The target is a bacterial DUF493 domain-containing protein, or possibly one domain of it. The binding site spans a lysine-rich face of its β-strands, nearby loops and helices, and both ends of the chain. The binder is a nanobody of 124 residues. Although plausible, the structures and binding effects described here are all computed, not measured.

Target sequence: MDFTKLQNLLDEQVNWPEHYQFKFVVKSEKKMQVLELLDEHHVSEKLSRNGKYTSITSKKLLHSSDEVIQVYEKMSKIEGVISL

Starting nanobody: DVQLVESGGGLVQPGGSLRLSCAYSGSSYIMNRVDWYRQAPGKERELVAGIYRNYVVGADSTNYADSVKGRFTISRDSAKNTVYLQMNSLKPEDTAVYYCNALRVVGDDFYDYWGQGTQVTVSS

Co-folded model of the target and the binder:
Amino acid sequence: MDFTKLQNLLDEQVNWPEHYQFKFVVKSEKKMQVLELLDEHHVSEKLSRNGKYTSITSKKLLHSSDEVIQVYEKMSKIEGVISL
Amino acid sequence: DVQLVESGGGLVQPGGSLRLSCAYSGSSYIMNRVDWYRQAPGKERELVAGIYRNYVVGADSTNYADSVKGRFTISRDSAKNTVYLQMNSLKPEDTAVYYCNALRVVGDDFYDYWGQGTQVTVSS
């Protein structure tokens, strides 16, 4: 998965350090795999009406675009994670 | 509102092929995830294949049940709002009703849609 365009945009537009927000959607039975990668983030969750899906929103103070890309790269390796 | 319509089911001999279609109407949006499930008589509904989008890079990823890997392929034609399941090397064990399921996420809201199902029968 190629994050080059995102990283270039972040390098051009963001003054680090900055608080960065992530949002992921995953089937609820797999949410712990996502949460484990967000250990030091401030996290909130929202469950779908039927409980099948969980939306995970996180925030953390990050020091570079590389840290953003690392989160997305790790998430992309988890089967079924929708990165928003 | 959004409706899912499955098509392409039927009767086929072992070793044959079918292509299922899941067309979604009433929306011009790309569905965040589309799954094919199947349910054989007396068995629980099981996930067969899924296609889901990474919106950070605008690319789709796929996943498959072990029993269909290498034989089935899920794909998306976004211009037609259609997801396909190409089923090759069909076996009697693939006999089931196949259901399309789609997820649309809008902000913090989830919309989960099901089709009515299409019968696939693999028999001599």

Numbering runs sequentially along each chain, without an antibody scheme. The binder's CDR2 loop lies against the target's termini, while CDR3 crosses the strands around target Lys23, Val25, Lys46 and Tyr53.

## Mutant 1: positions 54 and 109

The first mutant combines p.Asn54Leu and p.Asp109Asn. Binder Asn54 rests against target Met1, and Asp109 forms a salt bridge with target Lys46. Adding these changes should make binding much weaker. Leu54 still meets Met1, but Asn109 has no stable partner, and binder Val56 leaves target Leu6. The lost charge pair is a plausible cause, though neither change is tested alone.

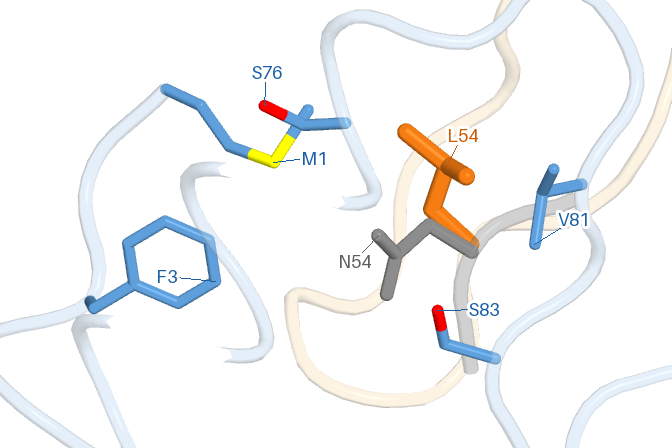
The p.Asn54Leu change near target Met1, Phe3 and Ser83, with the old side chain gray, the new one orange and target residues blue. In every panel, a dashed line is a polar contact in that particular model; the text counts only contacts that most of the models share.

## Mutant 2: position 103

The change p.Leu103Pro replaces a CDR3 leucine that lies against target Tyr53. Carrying it, the binder is predicted to attach far less firmly. The nanobody takes a different pose, with Pro103 against target Ile82. Proline restricts the backbone and lacks an amide hydrogen, so it may distort the loop.

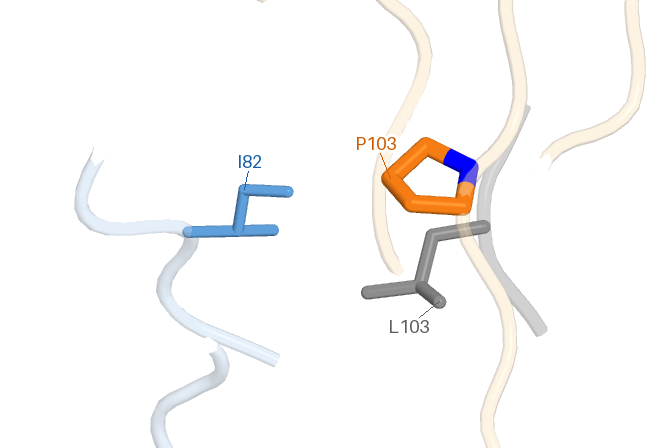
The p.Leu103Pro change beside target Ile82, with the old binder laid onto the new pose.

## Mutant 3: position 55

In CDR2, p.Tyr55Phe removes the hydroxyl from a residue that touches target Ile82 and Leu84 and shares a backbone hydrogen bond with Ser83. The predicted result is a gain in affinity, making this the best design so far. Phe55 keeps these contacts, and binder Asn32 now reaches Ile82. The hydroxyl appears dispensable, but the contacts do little to explain the gain.

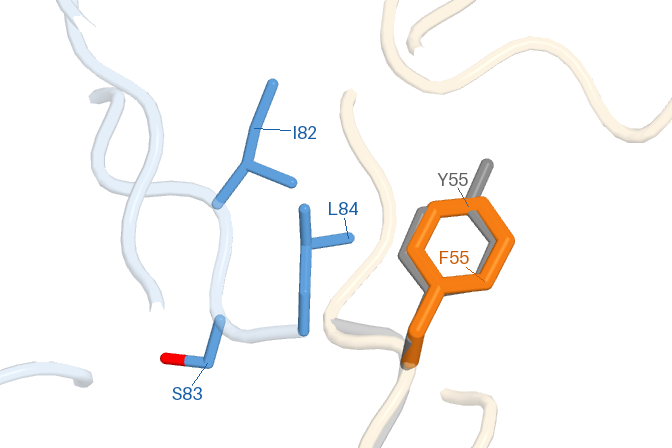
The p.Tyr55Phe change with target Ile82, Ser83 and Leu84.

## Mutant 4: position 105

Binder Val105 sits against target Val25, and p.Val105Leu lengthens it. As modeled, this severely impairs binding. Leu105 only grazes target Val25 and Leu84, although binder Arg33 gains contact with target Tyr53. Both side chains are hydrophobic, so the compact, β-branched shape of valine probably matters.

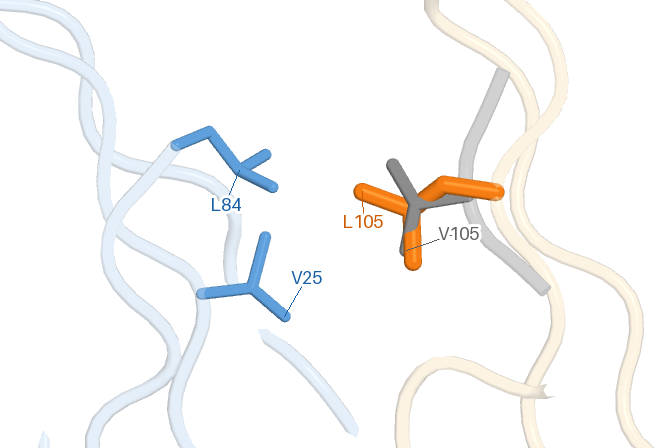
The p.Val105Leu change with target Val25 and Leu84.

## Mutant 5: positions 54 and 55

Here p.Asn54His accompanies p.Phe55Glu. Binder Asn54 touches target Met1, while Phe55 contacts target Ile82 and Leu84 and bonds to the Ser83 backbone. The pair is predicted to benefit binding, and this mutant becomes the best design so far.

His54 keeps Met1 and adds a hydrogen bond to the Ser83 backbone. Glu55 gives up Ile82 but retains its other contacts. Binder Val56 also bonds backbone to backbone with Ser83, and Phe110 reaches target Thr54, while binder Asn32 and Arg33 stop packing against target Ile82 and Lys27, respectively. Richer hydrogen bonding around Ser83 may explain the gain, which belongs to the pair.

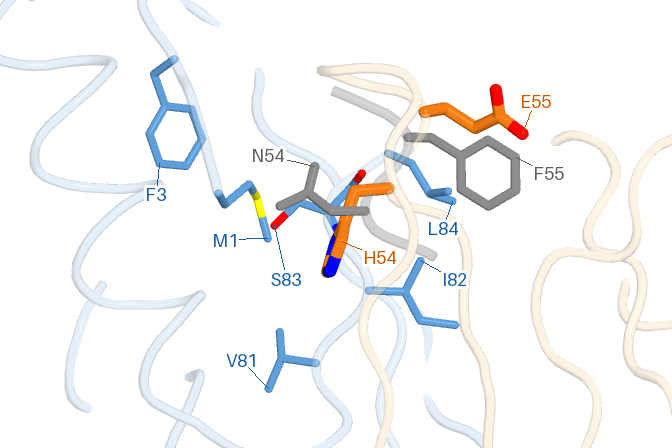
The p.Asn54His and p.Phe55Glu changes near target Met1, Ile82, Ser83 and Leu84.

## Mutant 6: positions 52 and 108

This mutant carries p.Tyr52Ile and p.Asp108Glu. Binder Tyr52 covers target Gly80, Val81 and Ile82 and hydrogen-bonds to the Gly80 backbone. Asp108 forms a salt bridge with target Lys23 and touches Lys46. The computed verdict is worse binding. Ile52 loses the hydrogen bond and Val81. Glu108 bonds to Lys46 through the backbone but misses Lys23, and binder Phe110 leaves target Thr54. Either lost polar contact could be responsible.

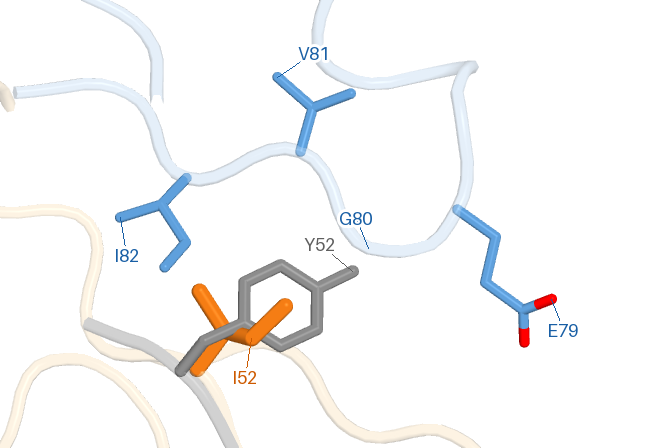
The p.Tyr52Ile change beside target Glu79 to Ile82.

## Mutant 7: position 52

The change p.Tyr52Phe keeps the ring that covers target Gly80 to Ile82 but removes its hydroxyl. This should weaken binding. Like isoleucine, Phe52 loses Val81 and the bond to Gly80, and a new hydrogen bond from binder Asn63 to target Glu79 evidently does not compensate. The hydroxyl probably anchors the ring to this loop.

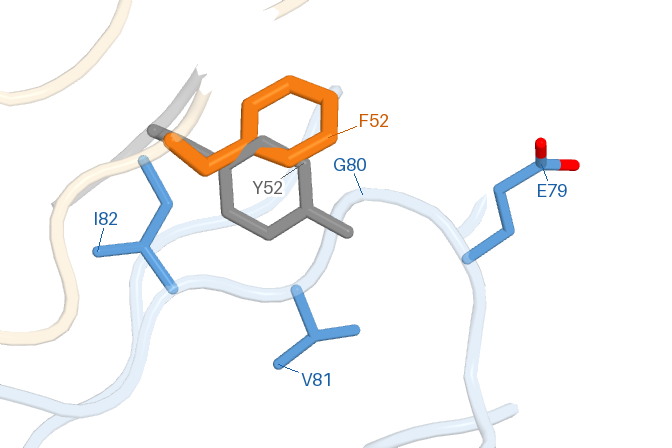
The p.Tyr52Phe change beside target Glu79 to Ile82.

## Mutant 8: position 53

Binder Arg53, replaced in p.Arg53Ile, only brushes target Ile82. The mutant is expected to attach about as firmly as the best design so far, and the change is not kept. Ile53 is equally peripheral, which probably explains why the charge matters so little.

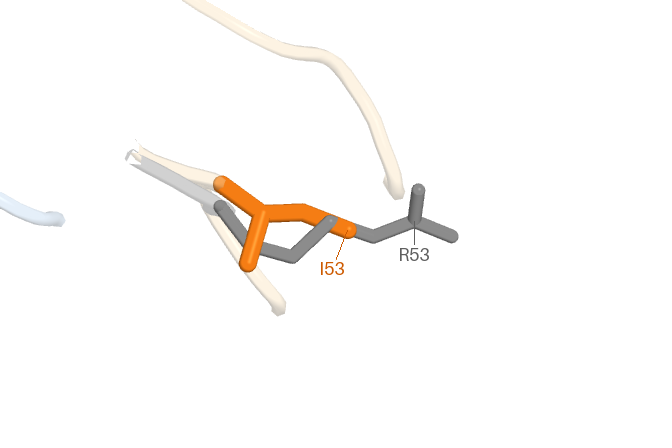
The p.Arg53Ile change, with no target residue close enough to be drawn.

## Mutant 9: positions 56 and 112

Next, p.Val56Ala is paired with p.Asp112Thr. Binder Val56 nestles among target Leu6, Tyr72 and Ser83, bonding to the Ser83 backbone, and Asp112 hydrogen-bonds to target Asn50. The prediction is a large loss in affinity. The pose changes, leaving Ala56 faintly touching target Gln13 and Tyr20 and Thr112 without a lasting contact. Alanine may be too small for the hydrophobic niche, but the change at 112 could also be responsible.

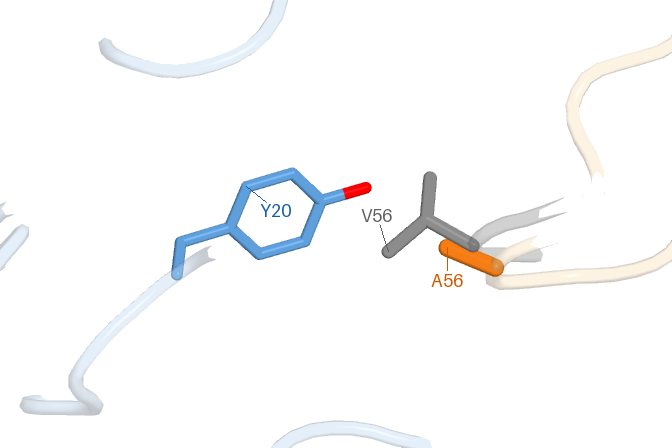
The p.Val56Ala change near target Tyr20, with the old binder laid onto the new pose.

## Mutant 10: positions 53, 55 and 107

This mutant combines p.Arg53Tyr, p.Glu55Asp and p.Gly107Leu. Binder Arg53 skims target Ile82, Glu55 meets target Ser83 and Leu84, and the Gly107 backbone bonds to target Lys23. In the model, the combination impairs binding.

Tyr53 and Asp55 of the binder keep their predecessors' contacts, whereas Leu107 hardly reaches Lys23. Binder Arg33 gains a bond to the target Gly80 backbone, but binder Asp35, Tyr37 and Tyr52 lose polar links to target Lys27, Lys52 and Gly80, respectively. These scattered losses suggest a subtly strained fit that cannot be assigned to one change.

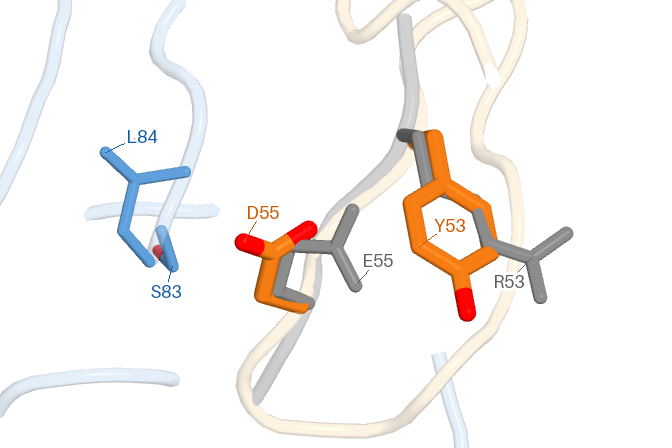
The p.Glu55Asp and p.Arg53Tyr changes with target Ser83 and Leu84.

## Mutant 11: position 112

With p.Asp112Ile, a hydrophobic residue replaces the aspartate bonded to target Asn50. This is predicted to be highly detrimental to binding. Ile112 settles against target Tyr53 in a different pose, as Asp112Thr's partner mutant also shifts pose. Aspartate may help to orient CDR3 beside this polar, lysine-bearing loop.

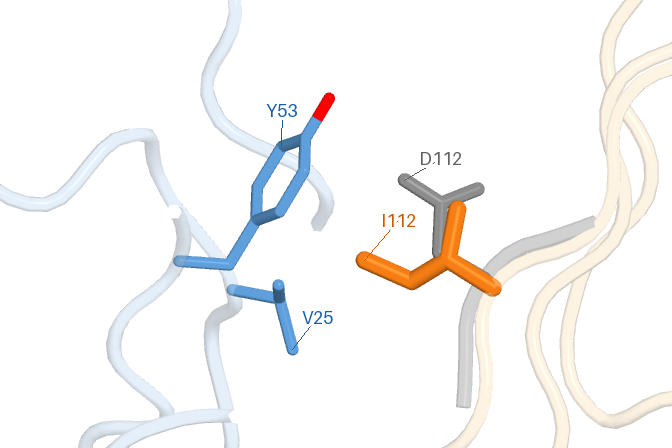
The p.Asp112Ile change near target Val25 and Tyr53, with the old binder laid onto the new pose.

## Mutant 12: position 107

The change p.Gly107Asp adds an acid where the binder backbone bonds to target Lys23. The computed verdict is no real difference, so glycine stays. Asp107 makes only marginal contact with Lys23, while binder Asp108 gains a hydrogen bond to target Ser55, perhaps offsetting the loss. An acid near a lysine does not guarantee a salt bridge.

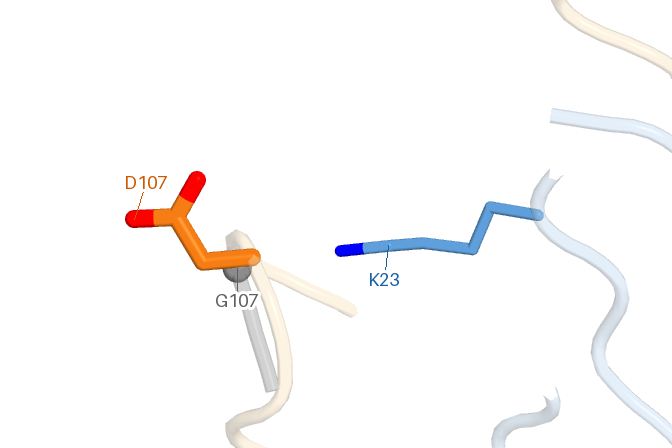
The p.Gly107Asp change beside target Lys23.

## Mutant 13: positions 55 and 56

Both p.Glu55His and p.Val56Met alter residues that bond to the target Ser83 backbone. Binder Glu55 also touches target Leu84, and Val56 touches Leu6 and Tyr72. Together the changes should make binding far weaker. No reliable pose emerges, so the contacts cannot say why. Since position 55 accommodates varied side chains, crowding by the longer Met56 is a tentative explanation.

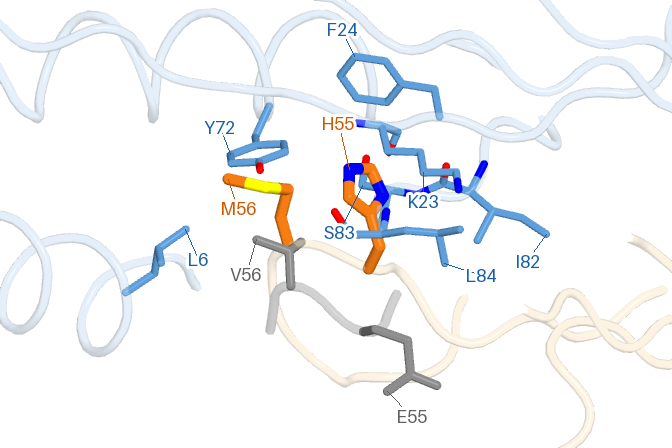
The p.Val56Met and p.Glu55His changes near target Leu6, Tyr72, Ser83 and Leu84, with the mutant laid onto the earlier design's pose.

## Mutant 14: positions 103 and 110

In CDR3, p.Leu103Phe is joined by p.Phe110Thr. Binder Leu103 leans on target Tyr53, and Phe110 spreads across target Val25, Ser48, Tyr53, Thr54 and Ser55. The mutant is predicted to attach much less firmly. Phe103 reaches both Val25 and Tyr53, but Thr110 retains only Ser48. A new ring at 103 seemingly cannot replace the broad coverage from 110.

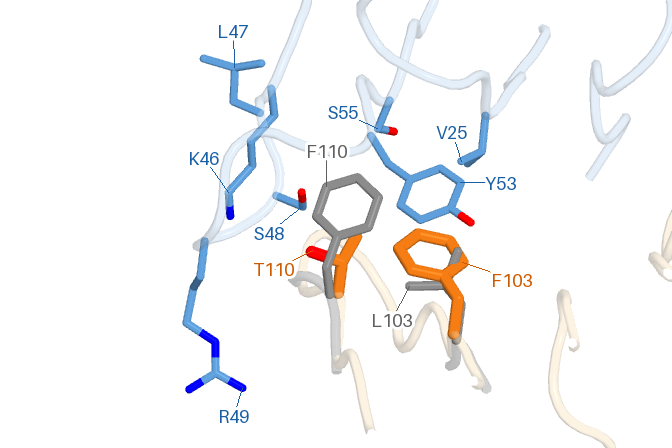
The p.Phe110Thr and p.Leu103Phe changes near target Val25, Ser48, Tyr53 and Ser55.

## Mutant 15: positions 33, 57 and 58

Here the changes are p.Arg33Leu, p.Val57Ile and p.Gly58Asn. Binder Arg33, in CDR1, holds its positive charge near target Lys27. Val57 touches target Met1 and Phe3, and Gly58 has no consistent partner. A gain in affinity is expected, and all are carried forward in the best design so far.

Leu33 lies against target Tyr53, to which binder Asn101 now hydrogen-bonds. Ile57 keeps Met1 and Phe3, and Asn58 remains free. Trading charge repulsion for hydrophobic contact is an attractive explanation, but no mutant isolates it.

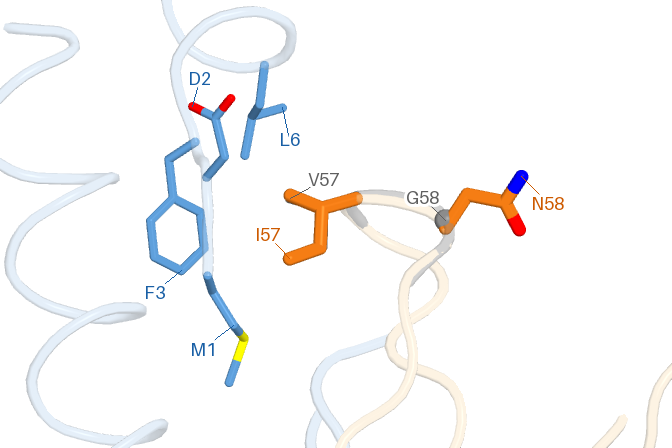
The p.Val57Ile and p.Gly58Asn changes near target Met1, Asp2, Phe3 and Leu6.

## Mutant 16: positions 56, 109 and 112

This mutant combines p.Val56Tyr, p.Asp109Asn and p.Asp112Val. Binder Val56 now sits against target Tyr72, Ser83 and Leu84, still bonded to the Ser83 backbone. Asp109 pairs with target Lys46, and Asp112 lightly touches target Asn50, Lys52 and Tyr53. As modeled, the changes greatly impair binding.

Tyr56 reaches target Phe3 and Leu6 but loses Leu84 and the backbone bond. Asn109 forms no salt bridge, and Val112 rests on target Tyr53. Binder Leu33 leaves that tyrosine, while Phe110 exchanges target Val25 for Lys46. Each of these positions also figures in earlier predicted losses, so all may contribute.

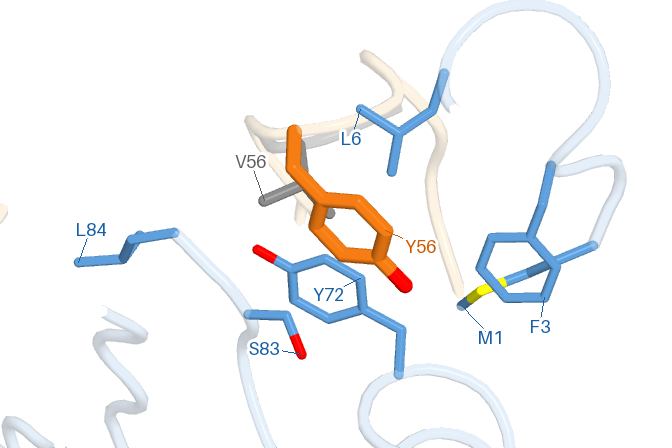
The p.Val56Tyr change among target Phe3, Leu6, Tyr72, Ser83 and Leu84.

## What the target asks of a binder

The best design overall is mutant 15, which differs from the start by p.Arg33Leu, p.Asn54His, p.Tyr55Glu, p.Val57Ile and p.Gly58Asn. It is predicted to bind far better than the start, with a confidently modeled interface.

Final nanobody: DVQLVESGGGLVQPGGSLRLSCAYSGSSYIMNLVDWYRQAPGKERELVAGIYRHEVINADSTNYADSVKGRFTISRDSAKNTVYLQMNSLKPEDTAVYYCNALRVVGDDFYDYWGQGTQVTVSS

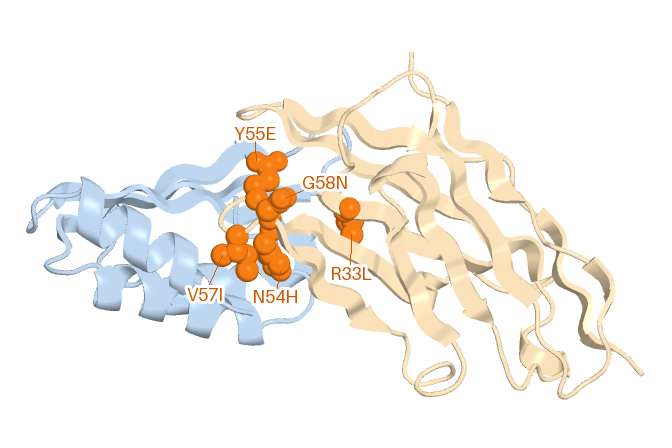
The final complex, with the target pale blue, the binder pale orange and side chains that differ from the start as orange spheres.

At the target's termini, the predictions favor a CDR2 that combines backbone hydrogen bonding with close packing. Binder Tyr52 needs its hydroxyl for target Gly80, while His54, Glu55 and Val56 bond to the Ser83 backbone. A compact hydrophobic residue suits 56, and an aliphatic one at 57 covers target Met1 and Phe3. Binder position 53 appears permissive.

On the strands, the predictions favor a hydrophobic center with a polar rim. Binder Leu33, Leu103, Val105 and the aromatic Phe110 cover the patch around target Val25 and Tyr53. Binder Asp35, Asp108 and Asp109 pair with target Lys27, Lys23 and Lys46, respectively, and Tyr37 and Asn101 hydrogen-bond to target Lys52.

Single changes argue against phenylalanine at binder position 52, proline at 103, leucine at 105 and isoleucine at 112. With less certainty, because the evidence comes from combined changes, the predictions also discourage resizing Val56, shrinking Phe110, neutralizing Asp109 or placing a positive charge beside target Lys27.